A minibinder against a pyridoxamine 5'-phosphate oxidase domain protein

A site that mixes aromatic rings with polar groups poses a double problem: a binder must cover the nonpolar surface while replacing the hydrogen bonds that the polar groups lose with water. Such a site occurs on the pyridoxamine 5'-phosphate oxidase N-terminal domain-containing protein from Candidatus Thorarchaeota, here the target of a 70-residue minibinder. All structures and binding outcomes are computational predictions, and none has been measured experimentally.

Target sequence: MLYCYAMKEYPKQISLQEVWVHFEGFPLAHLATVEGNQPRVRPMSLISIENRLWLATKTEWDKVGQIIANNKVEFTVAPLSKNGTGSIRATAIAVVIKDRETKQRLSLAIPWFNQYWIDSDDPNFTLIKLEPTRMLYDHPSDRRKYTVILT

Starting binder: MSSSSESSDALRSMLRSHLESIIRELEALRDDDGGSDGARRIIEAAESTLDRLPNMSDEEVKEILERFFF

A model of the two together, with the target as the first chain:
């Protein structure tokens, strides 16, 4: 295997399991989408359930149409620590979930779901799965950069 | 399956966490850059909202989250 040259220039590695705590508790994320050739960005409440990342949003809002037209997204989360602020930056594919069973299961797992939607069949409920393909982690305490192992 | 009170508590907790995250991110920028009036104003608005949060109605919490974070 000829990875030794690449290893000298790669950032440190960390497991997704070690980073996962930062996705719990519906943390603030900033989501970047594309509309044509125009980047768009907004804050979102990130959902971590079943070891997967999700967003719940209103079907009529512009970000849904943007994701349907171009499913390539990026998002960031800022890990909290006593010693400072880090960052997680993830390149991802956003998948609008059509499967009724999945939408129902997620709707029952989100404790605030019924504040916004009657049930998982509500036409204004859109569930999006975020599938990271690359993730970088600036550790909030040691101030080092890691590549997150997604497998 | 959450009760109405538990669901509302979850939203209030979520809004608190978002406001705290905003403040921490902007404080980190101020430390690096020497600060700006724009960042200071946003921090002050977030702190003011945090001060109101314990007495804010559940409906207002829901509306803020919907408007800015969904």
């Amino acid at each position: 295997m000829l990875y030794c040259y690449a290893m000298k220039e790669y950032p440190k590695q960390i497991s997704l399991q070690e980073v996962w705590v930062h996705f719990e508790g519906f943390p603030l994320a900033h989501l970047a989408t594309v509309e044509g050739n125009q980047p768009r960005v907004r804050p979102m409440s990130l959902i971590s359930i079943e070891n997967r990342l999700w967003l719940a949003t209103k079907t009529e809002w512009d970000k849904v149409g943007q994701i349907i037209a171009n499913n390539k997204v990026e998002f960031t989360v800022a890990p909290l620590s006593k010693n400072g602020t880090g960052s997680i930056r993830a390149t991802a594919i956003a998948v609008v979930i059509k499967d009724r069973e999945t939408k129902q299961r997620l709707s029952l797992a989100i404790p605030w779901f019924n504040q916004y939607w009657i049930d998982s069949d509500d036409p204004n409920f859109t569930l999006i799965k975020l599938e990271p393909t690359r993730m970088l982690y600036d550790h909030p305490s040691d101030r080092r950069k890691y590549t997150v192992i997604l497998t | 399956m959450s009760s109405s009170s538990e669901s509302s508590d979850a939203l209030r907790s979520m809004l608190r966490s978002h406001l705290e995250s905003i403040i921490r991110e902007l404080e980190a920028l101020r430390d690096d850059d020497g600060g700006s009036d724009g960042a200071r104003r946003i921090i002050e608005a977030a702190e003011s909202t945090l001060d109101r949060l314990p007495n804010m109605s559940d409906e207002e919490v829901k509306e803020i989250l919907e408007r800015f974070f969904f």

The binder's first helix ran from the target's Pro111, Trp112 and Gln115, past Phe26 and Leu28, to Ala78 and Leu80. Its third helix met the target's Trp61 and Tyr116, and its closing residues, Phe69 and Phe70, combined ring contacts with backbone hydrogen bonds. In each round, mutations were made in the working design, the best so far, and judged against it.

In round 1, L11A with F70Y likely disfavored complex formation to a large degree. The binder's Leu11 had rested against the target's Trp112, Gln115 and Tyr116, and its Phe70 against Trp61, Trp112, Tyr116 and Trp117. The variant could not be placed reliably on the target. Alanine removes most of leucine's nonpolar surface and tyrosine adds a hydroxyl, so either could have disturbed this aromatic cluster.

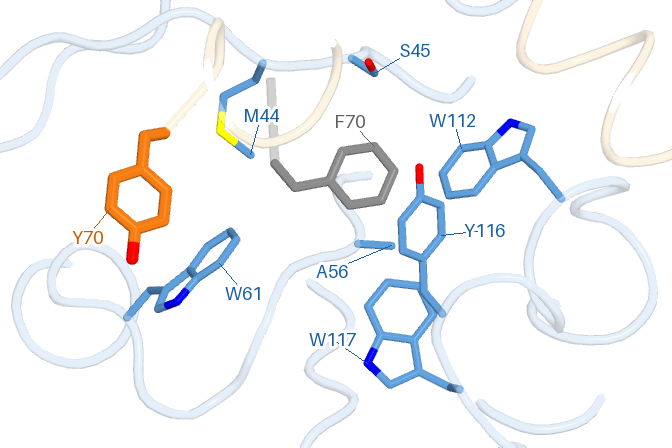
F70Y laid onto the earlier design's pose near the target's Trp61, Trp112, Tyr116 and Trp117, with the old side chain gray, the new one orange and target residues blue. Each close-up shows one of several predicted models, with close polar atoms joined by dashes; the discussion ignores those that don't recur across predictions.

In round 2, the complex bearing A10G and L65F was likely looser than that of the working design. The binder's Ala10 had touched the target's Pro111, whereas glycine, which has no side chain and tends to destabilize helices, held no lasting contact. Leu65 of the binder had only grazed the target's Tyr116, and the larger phenylalanine merely brushed Tyr116 and Ser45.

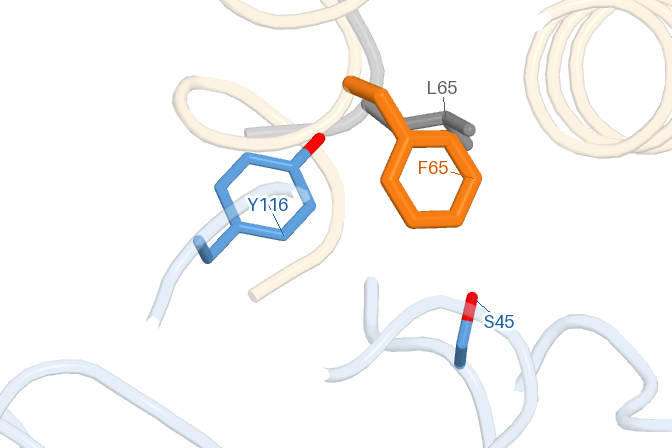
L65F beside the target's Ser45 and Tyr116.

Once R24K and L65A were introduced in round 3, the predicted interaction weakened. Lysine kept the contact of the binder's Arg24 with the target's Leu80 but lost its hydrogen bonds to the backbone of Ser81 and Gly84. Ala65, like leucine, hardly reached the target's Tyr116. Hydrogen bonds from the binder's Ser7 and Ser8 also disappeared, leaving the cause uncertain.

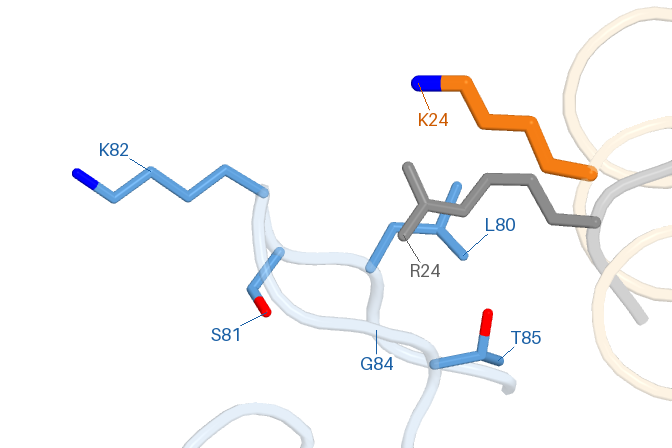
R24K with the target's Leu80, Ser81 and Gly84.

Round 4 compared K62R and F69K with the working design, and the computed outcome was strongly negative for binding. The binder's Lys62 had hydrogen-bonded to the target's Gln115 backbone and, through its own backbone, to Tyr116. Arginine stayed against both but bonded only to Gln115. The binder's Phe69 had covered the target's Leu28 and Pro43, while lysine left Leu28 and reached Met44 and Trp61. Its new polar contacts with the target's Ser45 and Lys63 may have been poor compensation for the lost ring and the backbone-to-backbone bond with Ser45.

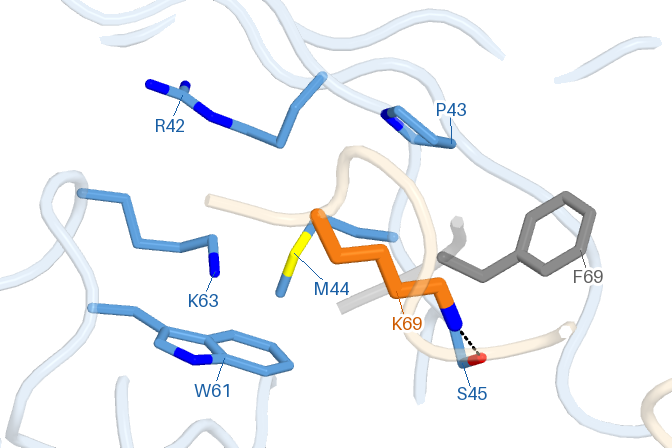
F69K near the target's Pro43, Met44, Ser45, Trp61 and Lys63, with the old binder laid onto the new pose.

In round 5, the E25R and F70K variant was predicted to underperform the working design by a wide margin. The binder's Glu25 had lain against the target's Ala78, and Phe70 among its aromatic residues, but the variant found no dependable binding mode. Besides the charge reversal at position 25, a plausible cause was the exchange of a ring for a flexible cation, costly to bury and close to the target's Lys63.

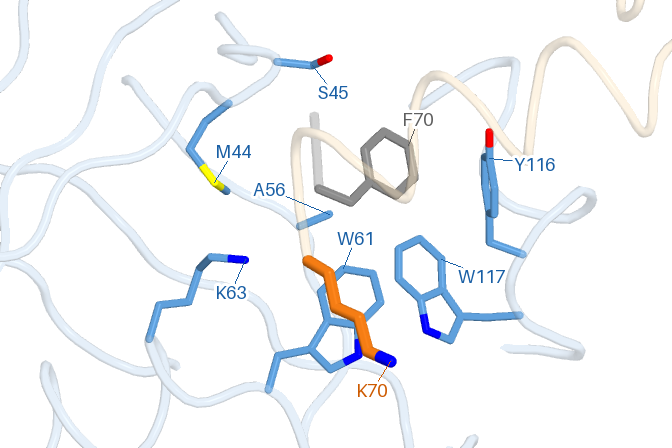
F70K laid onto the earlier design's pose near the target's Trp61, Lys63, Tyr116 and Trp117.

In round 6, the variant with L65M and F70Y was impaired in modeled binding. Met65, like leucine, stayed at the margin of the interface. The binder's Tyr70 kept the target's Trp112 and Tyr116 but lost Trp61, Trp117 and the backbone hydrogen bond to Thr57, as though the hydroxyl were hard to accommodate. Because this variant still had a defined pose, L11A probably contributed to the larger loss in round 1.

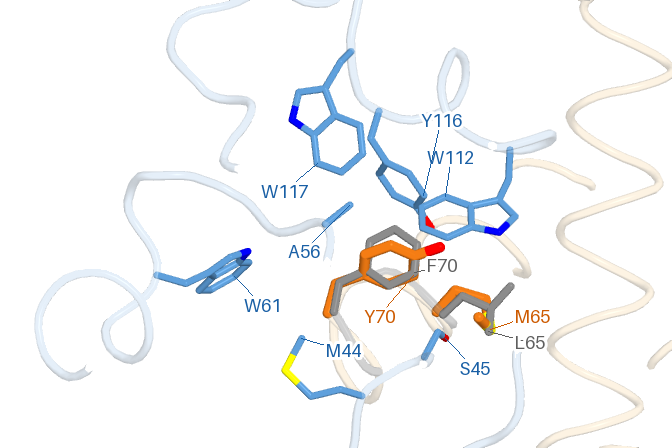
F70Y and L65M with the target's Trp61, Trp112, Tyr116 and Trp117.

In round 7, S21H with F68Y likely disfavored complex formation severely. The binder's Ser21 had touched the target's Leu28, whereas histidine lay against Ala78 and Leu80 and hydrogen-bonded to the Ala78 backbone. Tyr68 skimmed the target's Pro43 as phenylalanine had. The binder's His18 lost its close fit against the target's Ser45, and Ser8 its bond to Gln115, so the new contacts may have come at the expense of the helix's seating.

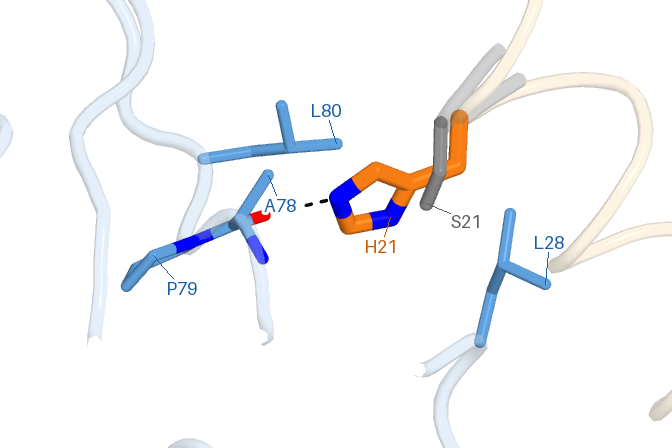
S21H with the target's Leu28, Ala78 and Leu80.

In round 8, the complex bearing S7A and E66M was likely tighter than that of the working design. Alanine gave up the hydrogen bonds from the binder's Ser7 to the target's Pro111 backbone and Gln115, but still lay against Gln115. Methionine gave up the salt bridge from the binder's Glu66 to the target's Lys58, kept Trp61 and Tyr116, and reached Trp117. A pliable nonpolar chain plausibly suited these rings better than a carboxylate, and alanine favors a helix more than serine does, though their contributions were not separated. Both mutations entered the working design.

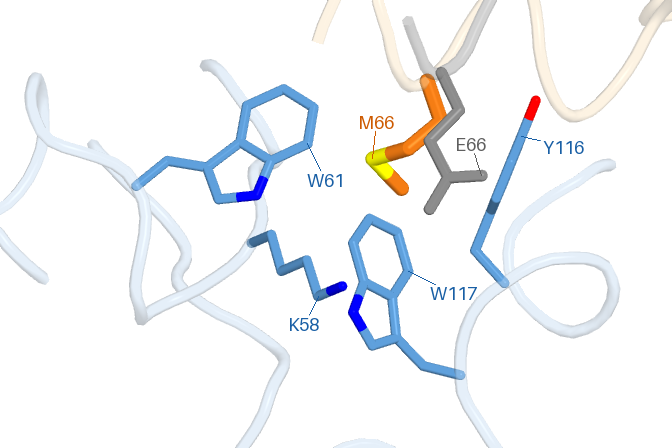
E66M with the target's Lys58, Trp61, Tyr116 and Trp117.

Once A7N and F70Y were introduced in round 9, the modeled interaction weakened. Asparagine stayed against the target's Gln115 and restored the hydrogen bond to the Pro111 backbone that Ala7 lacked. Tyr70 reproduced phenylalanine's contacts, now with the target's Ser45, Trp112 and Tyr116. These contacts did not explain the decline, although both mutations added polar groups that would have to shed water.

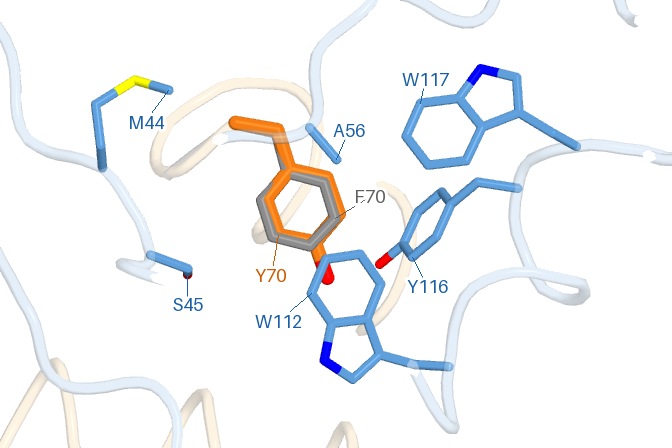
F70Y with the target's Ser45, Trp112 and Tyr116.

Round 10 set L65I and F69Y against the working design, with a computed outcome negative for binding. Ile65 remained as peripheral as leucine, and Tyr69 kept phenylalanine's contacts with the target's Leu28, Pro43 and Ser45. Nearby, the binder's Met66 lost the target's Trp117 while Phe70 gained it and lost Ser45, suggesting a small, unfavorable rearrangement of the binder's end.

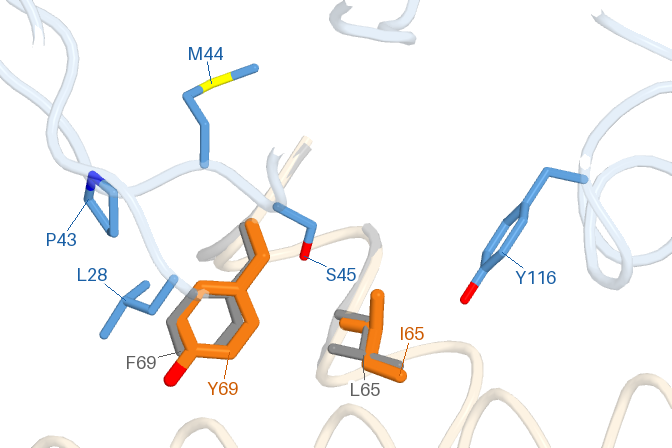
F69Y and L65I with the target's Leu28, Pro43, Ser45 and Tyr116.

In round 11, the A7I and H18N variant was predicted to fall far short of the working design. Isoleucine added the target's Trp112 to alanine's contact with Gln115. The binder's His18 had lain across the target's Pro27, Leu28 and Ser45 while hydrogen-bonding to Ser45. Asparagine kept that bond and added one to the Phe26 backbone, but lay only against Leu28. Polar bonding apparently could not replace the ring's shape, although the bulkier residue 7 may also have shifted the helix.

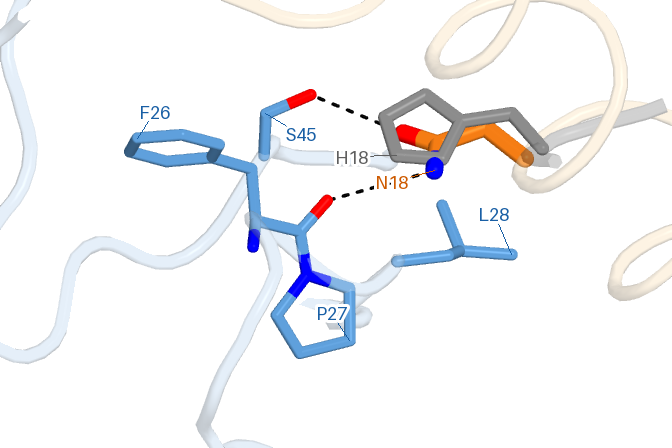
H18N with the target's Phe26, Pro27, Leu28 and Ser45.

In round 12, the variant with S4N and F70W was impaired in predicted binding. Asn4 hydrogen-bonded to the target's Gln115, which serine had scarcely reached. Trp70 touched the same residues as phenylalanine but lost the backbone bond to the target's Thr57, and the binder's Met66 lost Trp117. The larger ring may have crowded this corner.

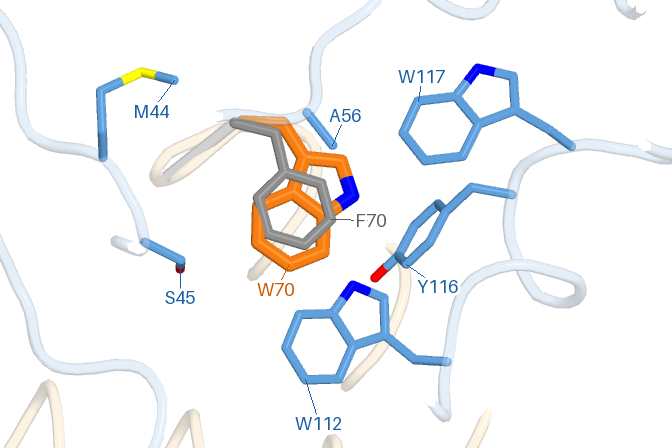
F70W with the target's Ser45, Trp112, Tyr116 and Trp117.

In round 13, K62Q with F69E likely disfavored complex formation heavily. No trustworthy pose remained to compare with the hold of the binder's Lys62 on the target's Gln115 and Tyr116, or of Phe69 on Leu28 and Pro43. As in round 4, both positions had changed together and a charge had replaced ring 69, probably a poor match for those nonpolar neighbors.

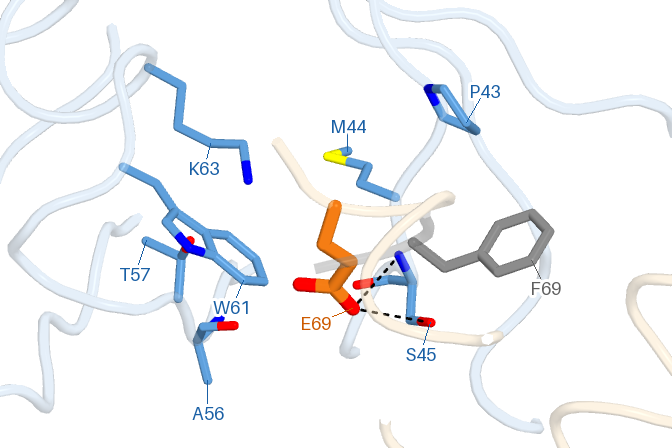
F69E near the target's Pro43, Met44, Ser45 and Lys63.

In round 14, the complex bearing S2V and R24H was likely about as tight as that of the working design. Valine touched the target's Pro111 as serine had, and histidine touched Leu80 as arginine had. The binder's Arg24 had already lost its hydrogen bonds in the working design, so there was perhaps little to forfeit. Neither mutation was retained.

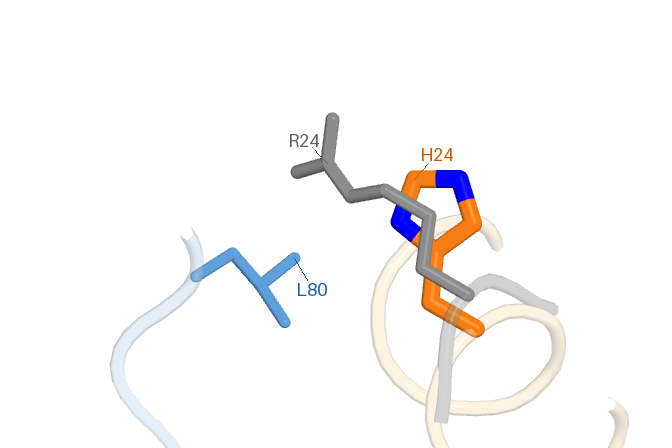
R24H beside the target's Leu80.

Once I22R and K62E were introduced in round 15, the computed interaction weakened. The binder's Ile22 had rested on the target's Leu28, which arginine only grazed. Glu62 kept lysine's contacts with the target's Gln115 and Tyr116, though its bond to Gln115 no longer went to the backbone. Either that change or the loss of nonpolar cover on Leu28 could have been responsible.

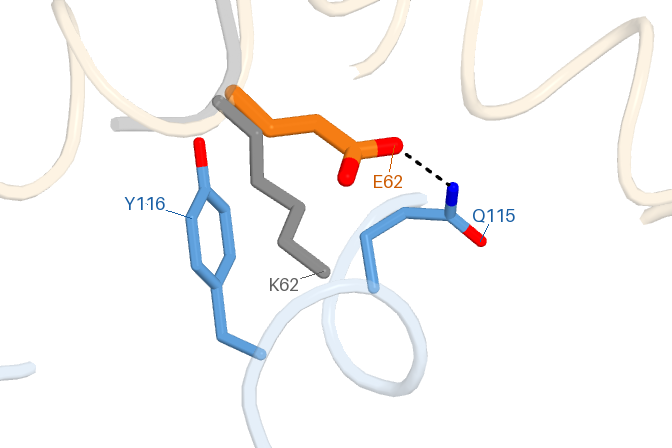
K62E with the target's Gln115 and Tyr116.

Round 16 tested S8L and L11H against the working design, and the computed outcome was sharply negative for binding. The binder's Ser8 had been just within reach of the target's Gln115, and leucine there found no steady partner. His11 touched the target's Trp112, Gln115 and Tyr116 just as leucine had. The same neighbors need not mean the same energy, and a polar imidazole was probably harder to bury there.

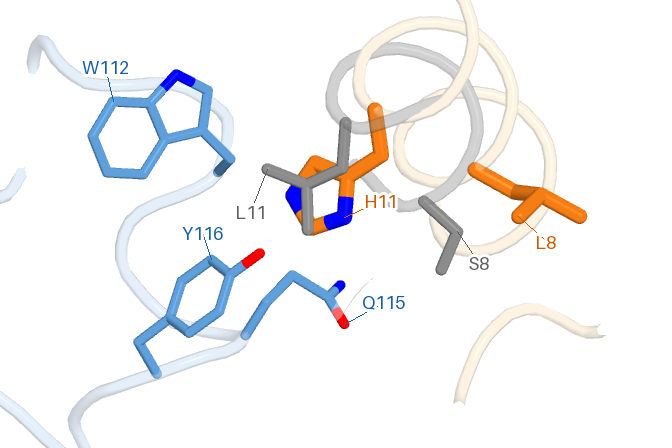
L11H and S8L with the target's Trp112, Gln115 and Tyr116.

In round 17, the K62F and F69Y variant was predicted to underperform the working design greatly. It had no convincing placement, so its contacts were unknown. Tyr69 had preserved its contacts in round 10, which cast suspicion on the binder's Phe62, a rigid ring unable to donate lysine's hydrogen bond to the target's Gln115 backbone.

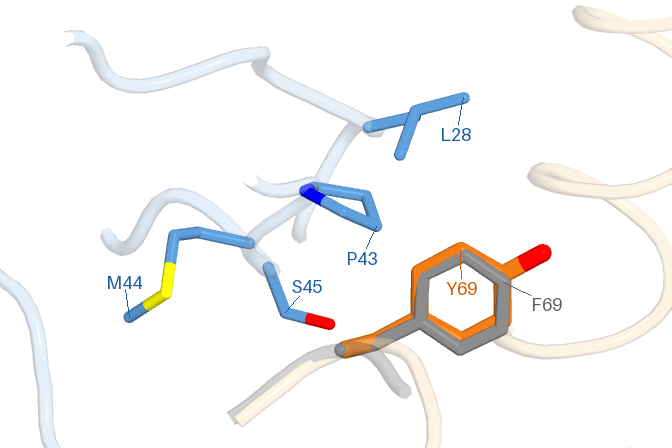
F69Y near the target's Leu28, Pro43, Met44 and Ser45.

In round 18, the variant with H18L and L65I was severely impaired in modeled binding. Leu18 stayed against the target's Leu28 and Ser45 but lost Pro27 and the hydrogen bond to Ser45, while Ile65 made firmer contact with Tyr116 than leucine had. Together with round 11, this suggested that the binder's position 18 needed both histidine's flat ring and its polarity.

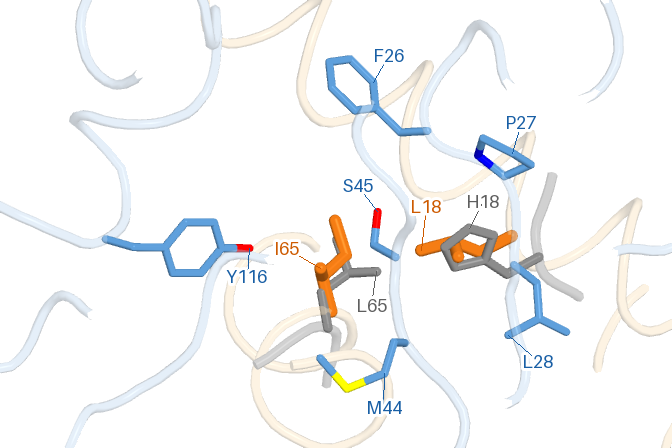
H18L and L65I with the target's Pro27, Leu28, Ser45 and Tyr116.

In round 19, S8Q with A10I likely favored complex formation. The longer Gln8 hydrogen-bonded to the target's Gln115, which serine had been only skirting. The binder's Ala10 had by then just brushed the target's Trp112, whereas isoleucine settled against Phe26 and Pro111. The binder's Ser4 also gained a bond to Gln115, and Ala7 a contact with Trp112. Each mutation plausibly matched its surroundings, amide to amide and hydrocarbon to rings, and both were carried forward.

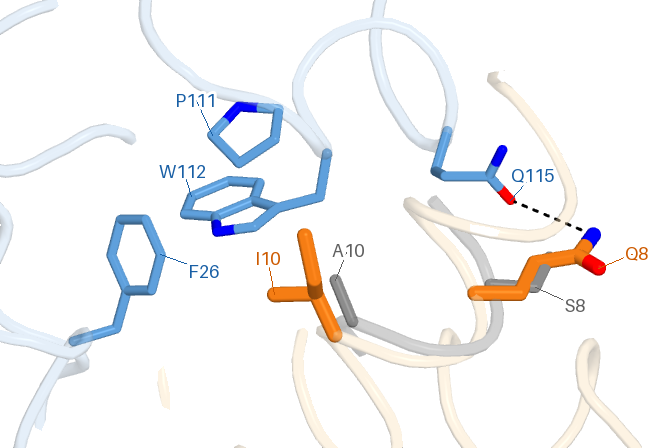
A10I and S8Q with the target's Phe26, Pro111, Trp112 and Gln115.

The best design overall thus carried S7A, S8Q, A10I and E66M. It had a confidently modeled interface and was predicted to bind far better than the starting design.

Final binder: MSSSSEAQDILRSMLRSHLESIIRELEALRDDDGGSDGARRIIEAAESTLDRLPNMSDEEVKEILMRFFF

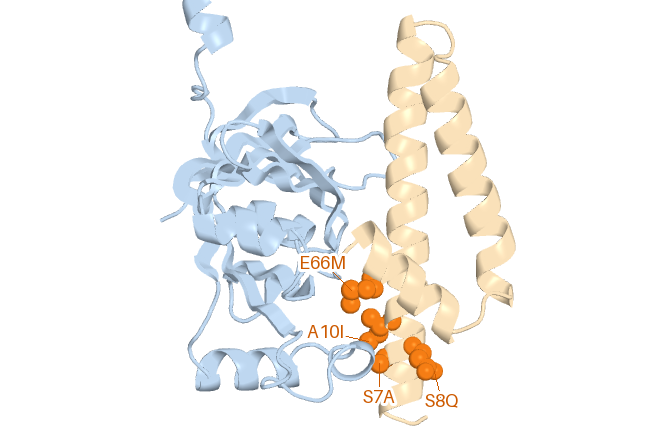
The final complex, with the target pale blue, the binder pale orange and the side chains that differ from the start as orange spheres.

Because mutations always came in pairs, the preferences of single positions remain inferences. The predictions favored nonpolar cover for the target's rings: the binder's Ile10, Leu11 and Met14 over the patch formed by Phe26, Pro111, Trp112 and Tyr116, and Met66 against Trp61, Tyr116 and Trp117. They favored Ile22 and Phe69 against the target's Leu28, and plain phenylalanine at both 69 and 70, with backbone bonds to the target's Ser45, Thr57 and Lys63 intact. The favored polar residues had specific partners, with the binder's His18 bonding to the target's Ser45, and Ser4, Gln8 and Lys62 to Gln115. A small alanine served at binder position 7, and no replacement of Leu65 appeared in an improved design.

The predictions argued against charges, hydroxyls or larger rings at binder positions 69 and 70, against a small or polar residue at 11, and against replacing His18 or Lys62. An added hydrogen bond was not enough when the surrounding fit suffered.